The target is a bacterial DUF1330 domain-containing protein: MPAYWMARARINDPVEYKKYTDLVPDIIADHGGKVLARGGDYEIMEGPDHFHRFVVIEFPTLEAGVNCFKSDEYQKAAAHRRANGAGEVQTVVVESGDATV

Our starting binder is a nanobody, numbered sequentially along its chain: QVQLVESGGGLVQAGGSLRLSCAASGFTFSDYNMAWFRRAPGKEREFVAAINWRGNRTYYADSVKGRFTISRDHAKNTVSLQMNSLRPEDTAVYYCAAVDREFGISEYELSYQYWGQGTRVTVSA

Predicted starting complex, target first:
């Protein structure tokens, strides 16, 4: 079943964060990810207005999304966004479908 | 080399108007979200207004909504801030800022990549 990598970020250092975002597209593609939304315009309809960059990526499976995140190449790229708090990020990978039915 | 150069600051009486301009060079202007921040004497720099890379979405601090208008001109590579109904509390150095379109607009100054040197606005009572 497809799964969705959903992330939201607040960028405290765009120079360092860009080193991360420059590397990530190839890593996502290598793990079968398809970008559905990335860095576009957004409207916060409710809740905190702390985050200002949003990403949605479809992976072929939950395991593929989780393995992408845990991969050495992704974690090396993510070091740039973690360095000195350059980005505040929440990332979740969630399986598709309606678990309420 | 990226440069952002503000102009149009000056002394104005309360209730008056000023138009600030920011000339951008050294990057592809249409790939950047643009913003204005200001710093009053003895205060932290605060968000004023922003406009997205397309020019079709604008954002304003509550303190300036309805009085200030941000716009951009892709032919001239400029961002402007029309300031109407000026008040003494609008007295500040006004800064132009830019960030890559992929990072989104933020009210947080640390999220911006490039900054101008500022233009001073003084609003007398």
């Amino acid at each position: 079943m497809p799964a969705y990598w959903m992330a939201r970020a607040r960028i405290n250092d765009p120079v360092e964060y860009k080193k991360y975002t420059d590397l990530v597209p190839d890593i996502i593609a290598d793990h079968g990810g398809k970008v559905l939304a990335r860095g576009g315009d957004y409207e916060i309809m409710e809740g905190p207005d702390h985050f200002h960059r949003f990403v949605v990526i479809e992976f072929p499976t939950l395991e593929a999304g989780v393995n992408c995140f845990k991969s050495d190449e992704y974690q090396k790229a993510a070091a740039h966004r973690r360095a000195n708090g350059a980005g505040e990020v929440q990332t979740v990978v969630v399986e598709s479908g309606d678990a309420t039915v | 080399q990226v440069q952002l150069v503000e102009s149009g600051g000056g002394l104005v009486q309360a209730g008056g108007s000023l138009r600030l301009s920011c000339a951008a060079s050294g990057f592809t202007f249409s790939d950047y979200n643009m913003a204005w921040f200001r710093r009053a004497p003895g205060k932290e720099r605060e968000f004023v207004a922003a406009i997205n890379w397309r020019g079709n979405r604008t954002y304003y601090a509550d303190s300036v909504k309805g009085r200030f208008t941000i716009s951009r001109d892709h032919a001239k590579n400029t961002v402007s801030l029309q300031m109407n109904s000026l008040r003494p509390e609008d007295t500040a150095v006004y800064y132009c800022a830019a960030v890559d379109r992929e990072f989104g607009i933020s009210e947080y100054e640390l999220s911006y990549q490039y900054w101008g040197q500022g233009t001073r606005v003084t609003v007398s009572a």

All structures here are computed models, and all binding outcomes are predictions rather than measurements.

We begin in the binder's CDR3 with E107R, replacing a glutamate that has no steady partner on the target. This variant's predicted binding is stronger than that of the start, so it becomes the incumbent, the design we build on. R107 forms a salt bridge with target loop residue D49, while binder R57 loses its bridge to target D41. The gain likely comes from offering an acidic loop a positive charge instead of a negative one.

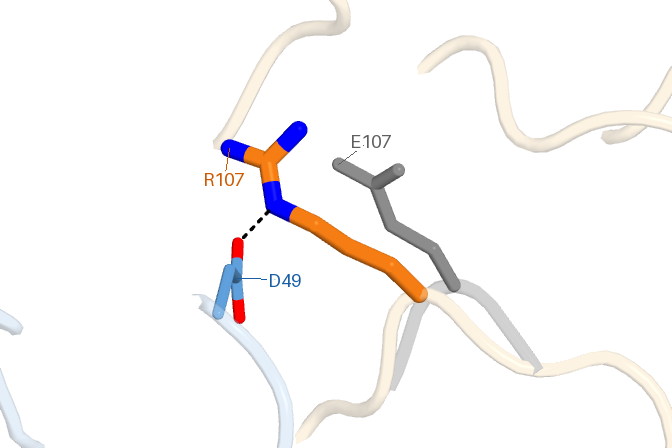
E107R beside target D49, with the old side chain gray, the new one orange and the target blue. These views use one predicted model apiece and draw its polar contacts as dashes; the text goes by what most predictions agree on, which may be fewer bonds.

Next is S111D. This CDR3 serine hydrogen-bonds to target H52 and to the backbone of target I11. The predicted outcome is a large loss of affinity, and serine stays. The model cannot place the binder reliably, so we can only infer that a carboxylate is a poor substitute for a hydroxyl that can donate a hydrogen bond.

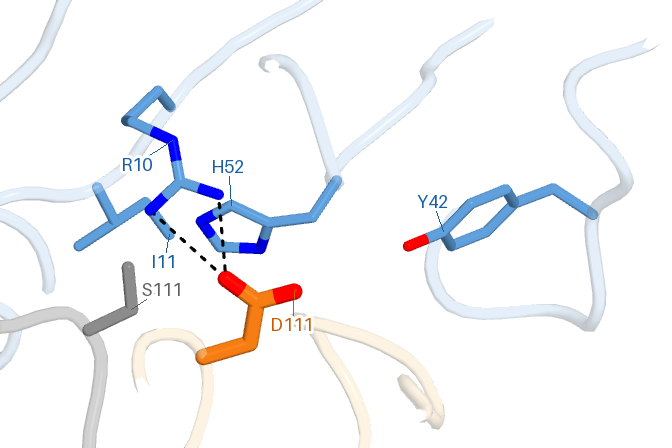
S111D among target R10, I11, Y42 and H52.

S106H changes another CDR3 serine, which rests against target H52. The computed consequence for complex formation is little difference, and the incumbent stands. Histidine keeps that contact. Binder R57 and D100 gain salt bridges to target D41 and K18, respectively, while binder S111 trades both hydrogen bonds for packing against target I11. These shifts may roughly cancel.

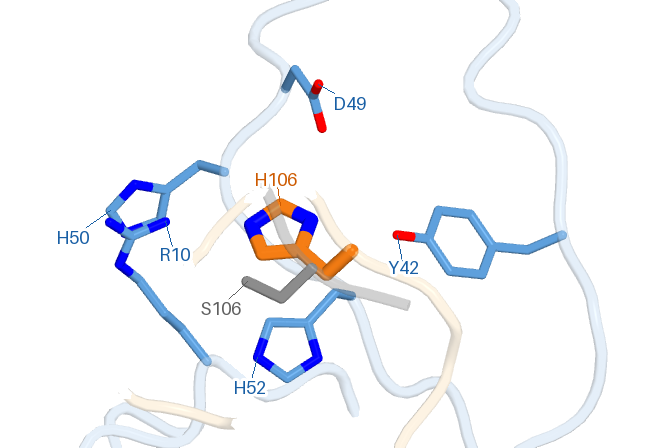
S106H with target R10, Y42, D49, H50 and H52.

S106L puts leucine in place of the same serine beside target H52. In the prediction, this form performs far worse than the incumbent, and we leave it behind. No trustworthy arrangement of the complex emerges. Since histidine is tolerated, size alone is an unlikely cause; leucine's branched, nonpolar shape may be the trouble.

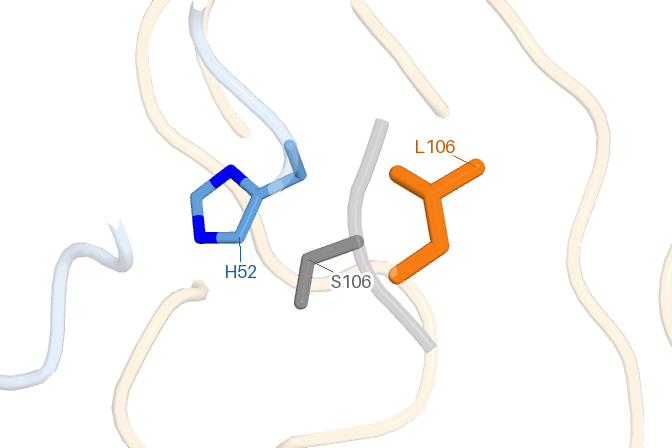
S106L next to target H52.

Now take I105P, at a CDR3 residue that makes a backbone hydrogen bond with target Y42. With this swap included, the binder is expected to track the incumbent closely, so isoleucine remains. The bond survives, binder Y108 gains packing and a hydrogen bond with target H50, and binder N52 stops packing against target D41. A main-chain contact may explain why the side chain matters little.

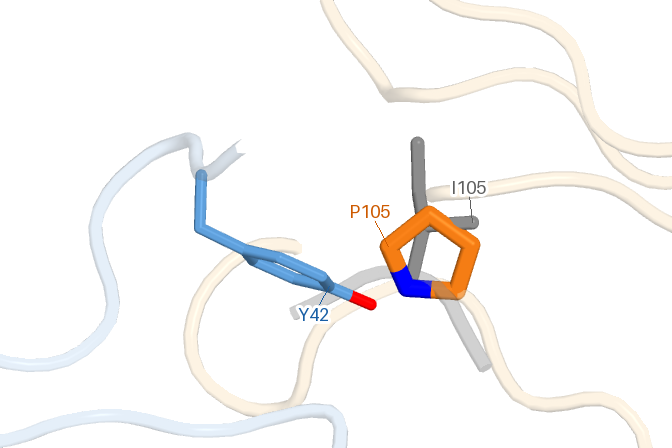
I105P alongside target Y42.

In CDR2, N52K replaces an asparagine that both hydrogen-bonds to target D41 and lies against it. The modelled interface after this swap is less stable, and we keep asparagine. Lysine makes a salt bridge with D41 in place of those contacts, and binder Y108 gains a hydrogen bond to target R10. A short, fitted polar group apparently serves better here than a long, flexible charge.

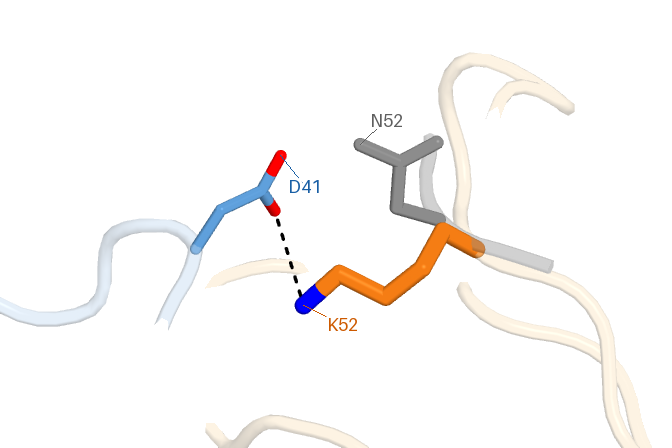
N52K facing target D41.

With S111T, we return to the serine that bonds to target H52 and the I11 backbone. This variant's binding is predicted to be stronger than the incumbent's, and the swap joins E107R. Threonine preserves both hydrogen bonds and adds packing against both partners. Its extra methyl group probably fills a small space while leaving the hydroxyl in position.

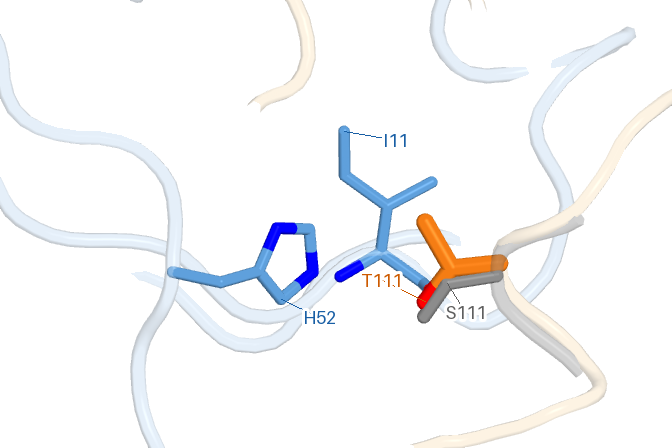
S111T with target I11 and H52.

The next step, S106K, gives lysine the place of the serine touching target H52. The prediction is a steep drop in affinity, so the swap is discarded. There is no dependable structure to inspect. Perhaps this spot accepts a small hydroxyl or a flat polar ring, but not the aliphatic bulk that lysine and leucine share.

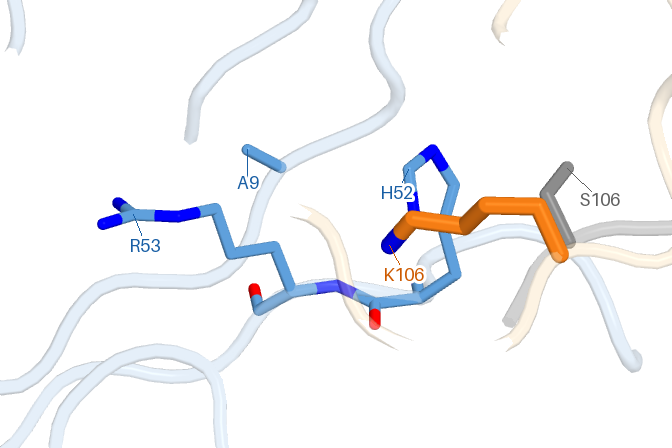
S106K laid onto the earlier design's pose, near target A9, H52 and R53.

N52K now appears on the binder carrying T111, again replacing the asparagine that bonds to and packs against target D41. For complex formation, the computed consequence is a large loss, and N52 stays. This time the model finds no convincing placement. The contacts do not explain the bigger penalty, but both backgrounds favor asparagine.

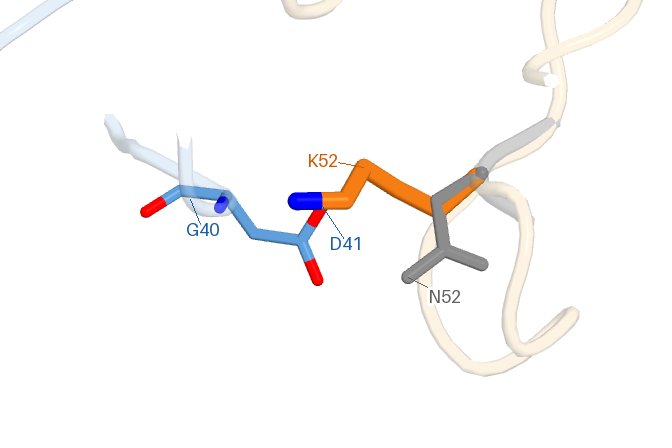
N52K laid onto the earlier design's pose, near target G40 and D41.

T111R exchanges the threonine that packs and hydrogen-bonds with target I11 and H52 for arginine. Against the target, this form is predicted to fare far worse than the incumbent, which we retain. How it would sit is uncertain. A long, charged side chain probably cannot fit so near the target's backbone.

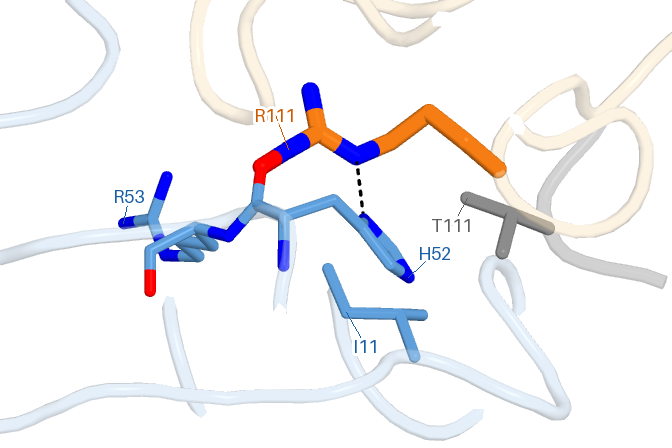
T111R among target I11, H52 and R53.

T111F puts an aromatic ring in place of that threonine, against target I11 and H52. With phenylalanine included, the binder is expected to underperform the incumbent badly, so threonine remains. The binding geometry is again unresolved. The ring removes the hydroxyl and adds bulk, suggesting that hydrophobic surface helps here only in a small dose.

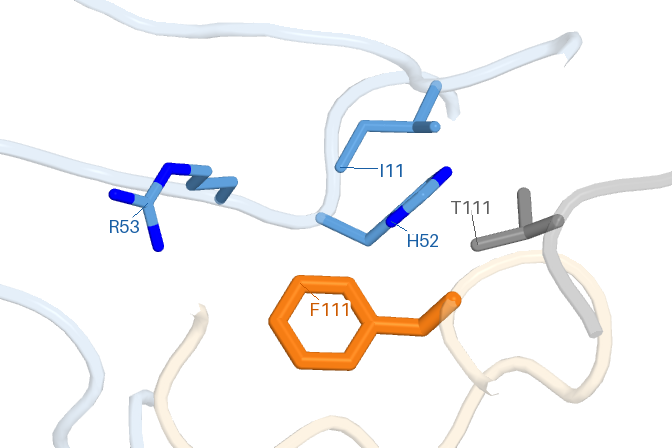
T111F among target I11, H52 and R53.

One position earlier, L110I alters the leucine that leans on target loop residue N12. The resulting interface is predicted to be less stable, and leucine is kept. Isoleucine still touches N12, so the contacts offer no explanation. Branching closer to the backbone may suit this part of CDR3 less well.

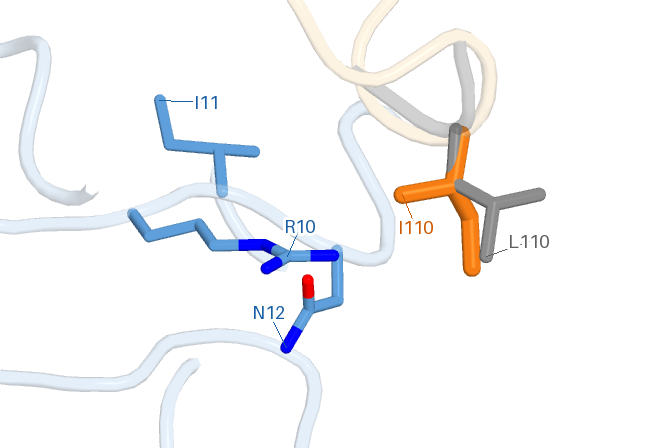
L110I beside target R10, I11 and N12.

Q113L replaces a CDR3 glutamine lying against P14, in a target helix. Here the computed binding is stronger than the incumbent's, and we carry the swap forward. Leucine has the same partner, so the likely difference is the quality of the contact: proline's nonpolar ring is better matched by a hydrocarbon than by an amide.

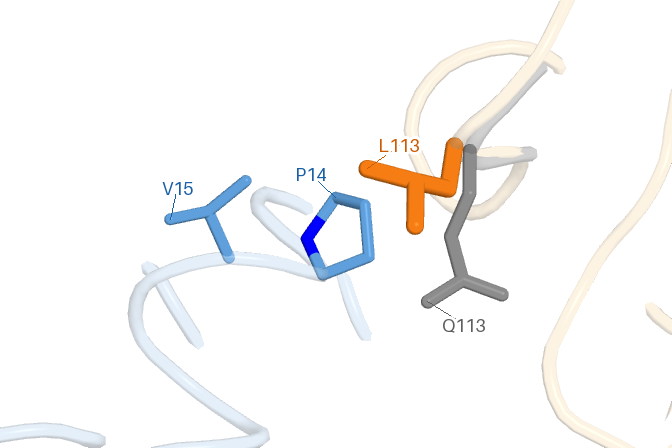
Q113L near target P14 and V15.

T111S restores serine where threonine packs and hydrogen-bonds with target I11 and H52. The predicted outcome is a loss of affinity, and T111 stays. Both hydrogen bonds persist, but the packing disappears. This reversal supports the idea that threonine's advantage lies in its methyl group.

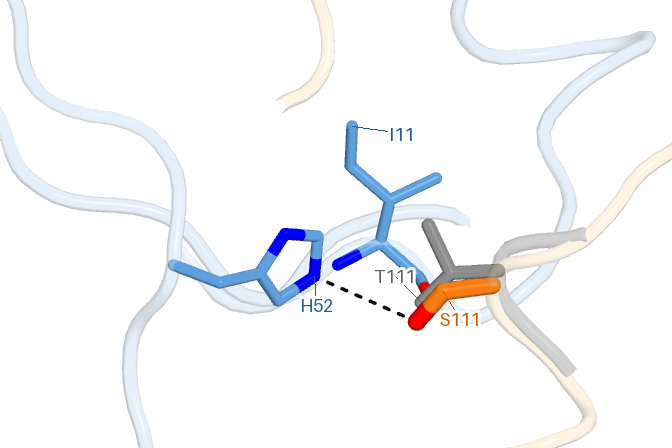
T111S with target I11 and H52.

Y59I changes a CDR2 tyrosine that, in the incumbent, hydrogen-bonds to the backbone of target Y42. The modelled effect on complex formation is a loss, so tyrosine is retained. Isoleucine makes no lasting contact, presumably lacking both the reach and the hydroxyl. Binder N52 also loses its packing with target D41, and binder Y108 trades a hydrogen bond to the target's D49 backbone for one to H50.

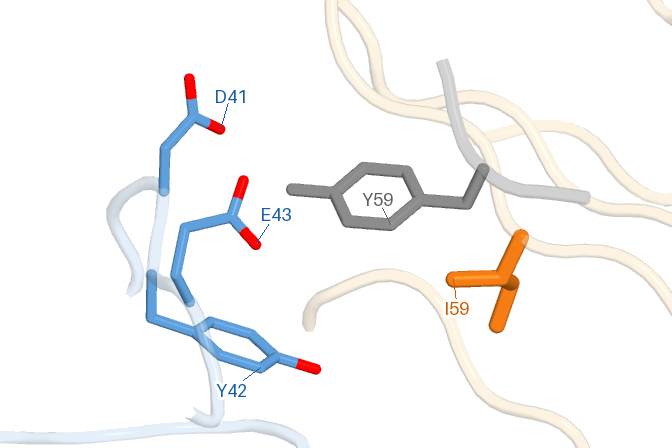
Y59I beside target D41, Y42 and E43.

R101Y replaces a CDR3 arginine that only grazes target G39. This form is predicted to perform worse than the incumbent and is set aside. Tyrosine brushes G39 just as lightly, leaving the result unexplained by contacts. Arginine might help through the loop's shape or through longer-range attraction to the target's acidic residues.

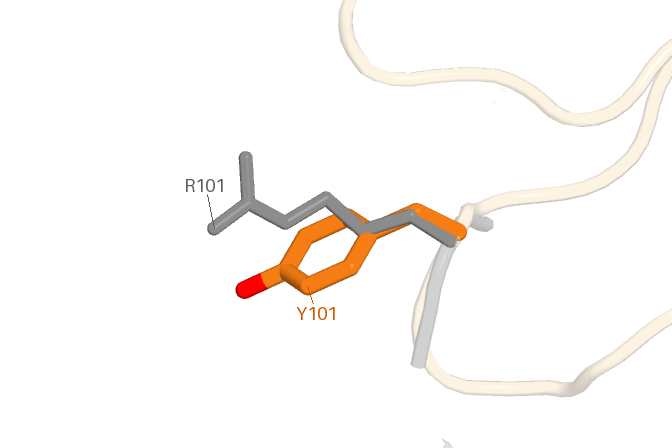
R101Y, with no target residue close enough to be drawn.

The best design of the series is E107R+S111T+Q113L, which has a confidently modelled interface and is predicted to bind far better than the start: QVQLVESGGGLVQAGGSLRLSCAASGFTFSDYNMAWFRRAPGKEREFVAAINWRGNRTYYADSVKGRFTISRDHAKNTVSLQMNSLRPEDTAVYYCAAVDREFGISRYELTYLYWGQGTRVTVSA

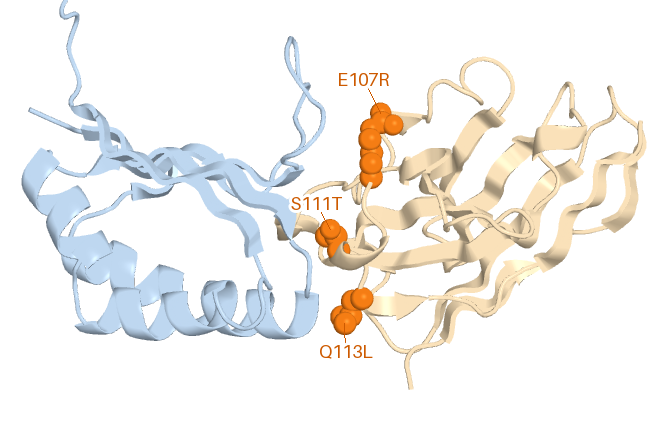
The whole final complex, with the target pale blue, the binder pale orange and the side chains that differ from the start as orange spheres.

So what does this target want? The predictions favor an interface carried mainly by CDR3: arginine at 107 opposite target D49, threonine's hydroxyl and methyl at 111 against target I11 and H52, and leucines at 110 and 113 against target N12 and P14. Binder F103 packs against target I11, P14, Y17 and K18, binder E102 pairs with target R53, and binder Y108 meets target R10, D49 and H50, though no step tests these three. In CDR2, the models favor asparagine at 52 and tyrosine at 59 for hydrogen bonds to target D41 and Y42, with binder R57 bridging to target E43.

The predictions tolerate proline at binder position 105 and histidine at 106. They argue against charge or bulk at 111, leucine or lysine at 106, isoleucine at 59 or 110, and tyrosine for arginine at 101. They also disfavor lysine at 52, where a new salt bridge appears to be worth less than the close polar fit it replaces.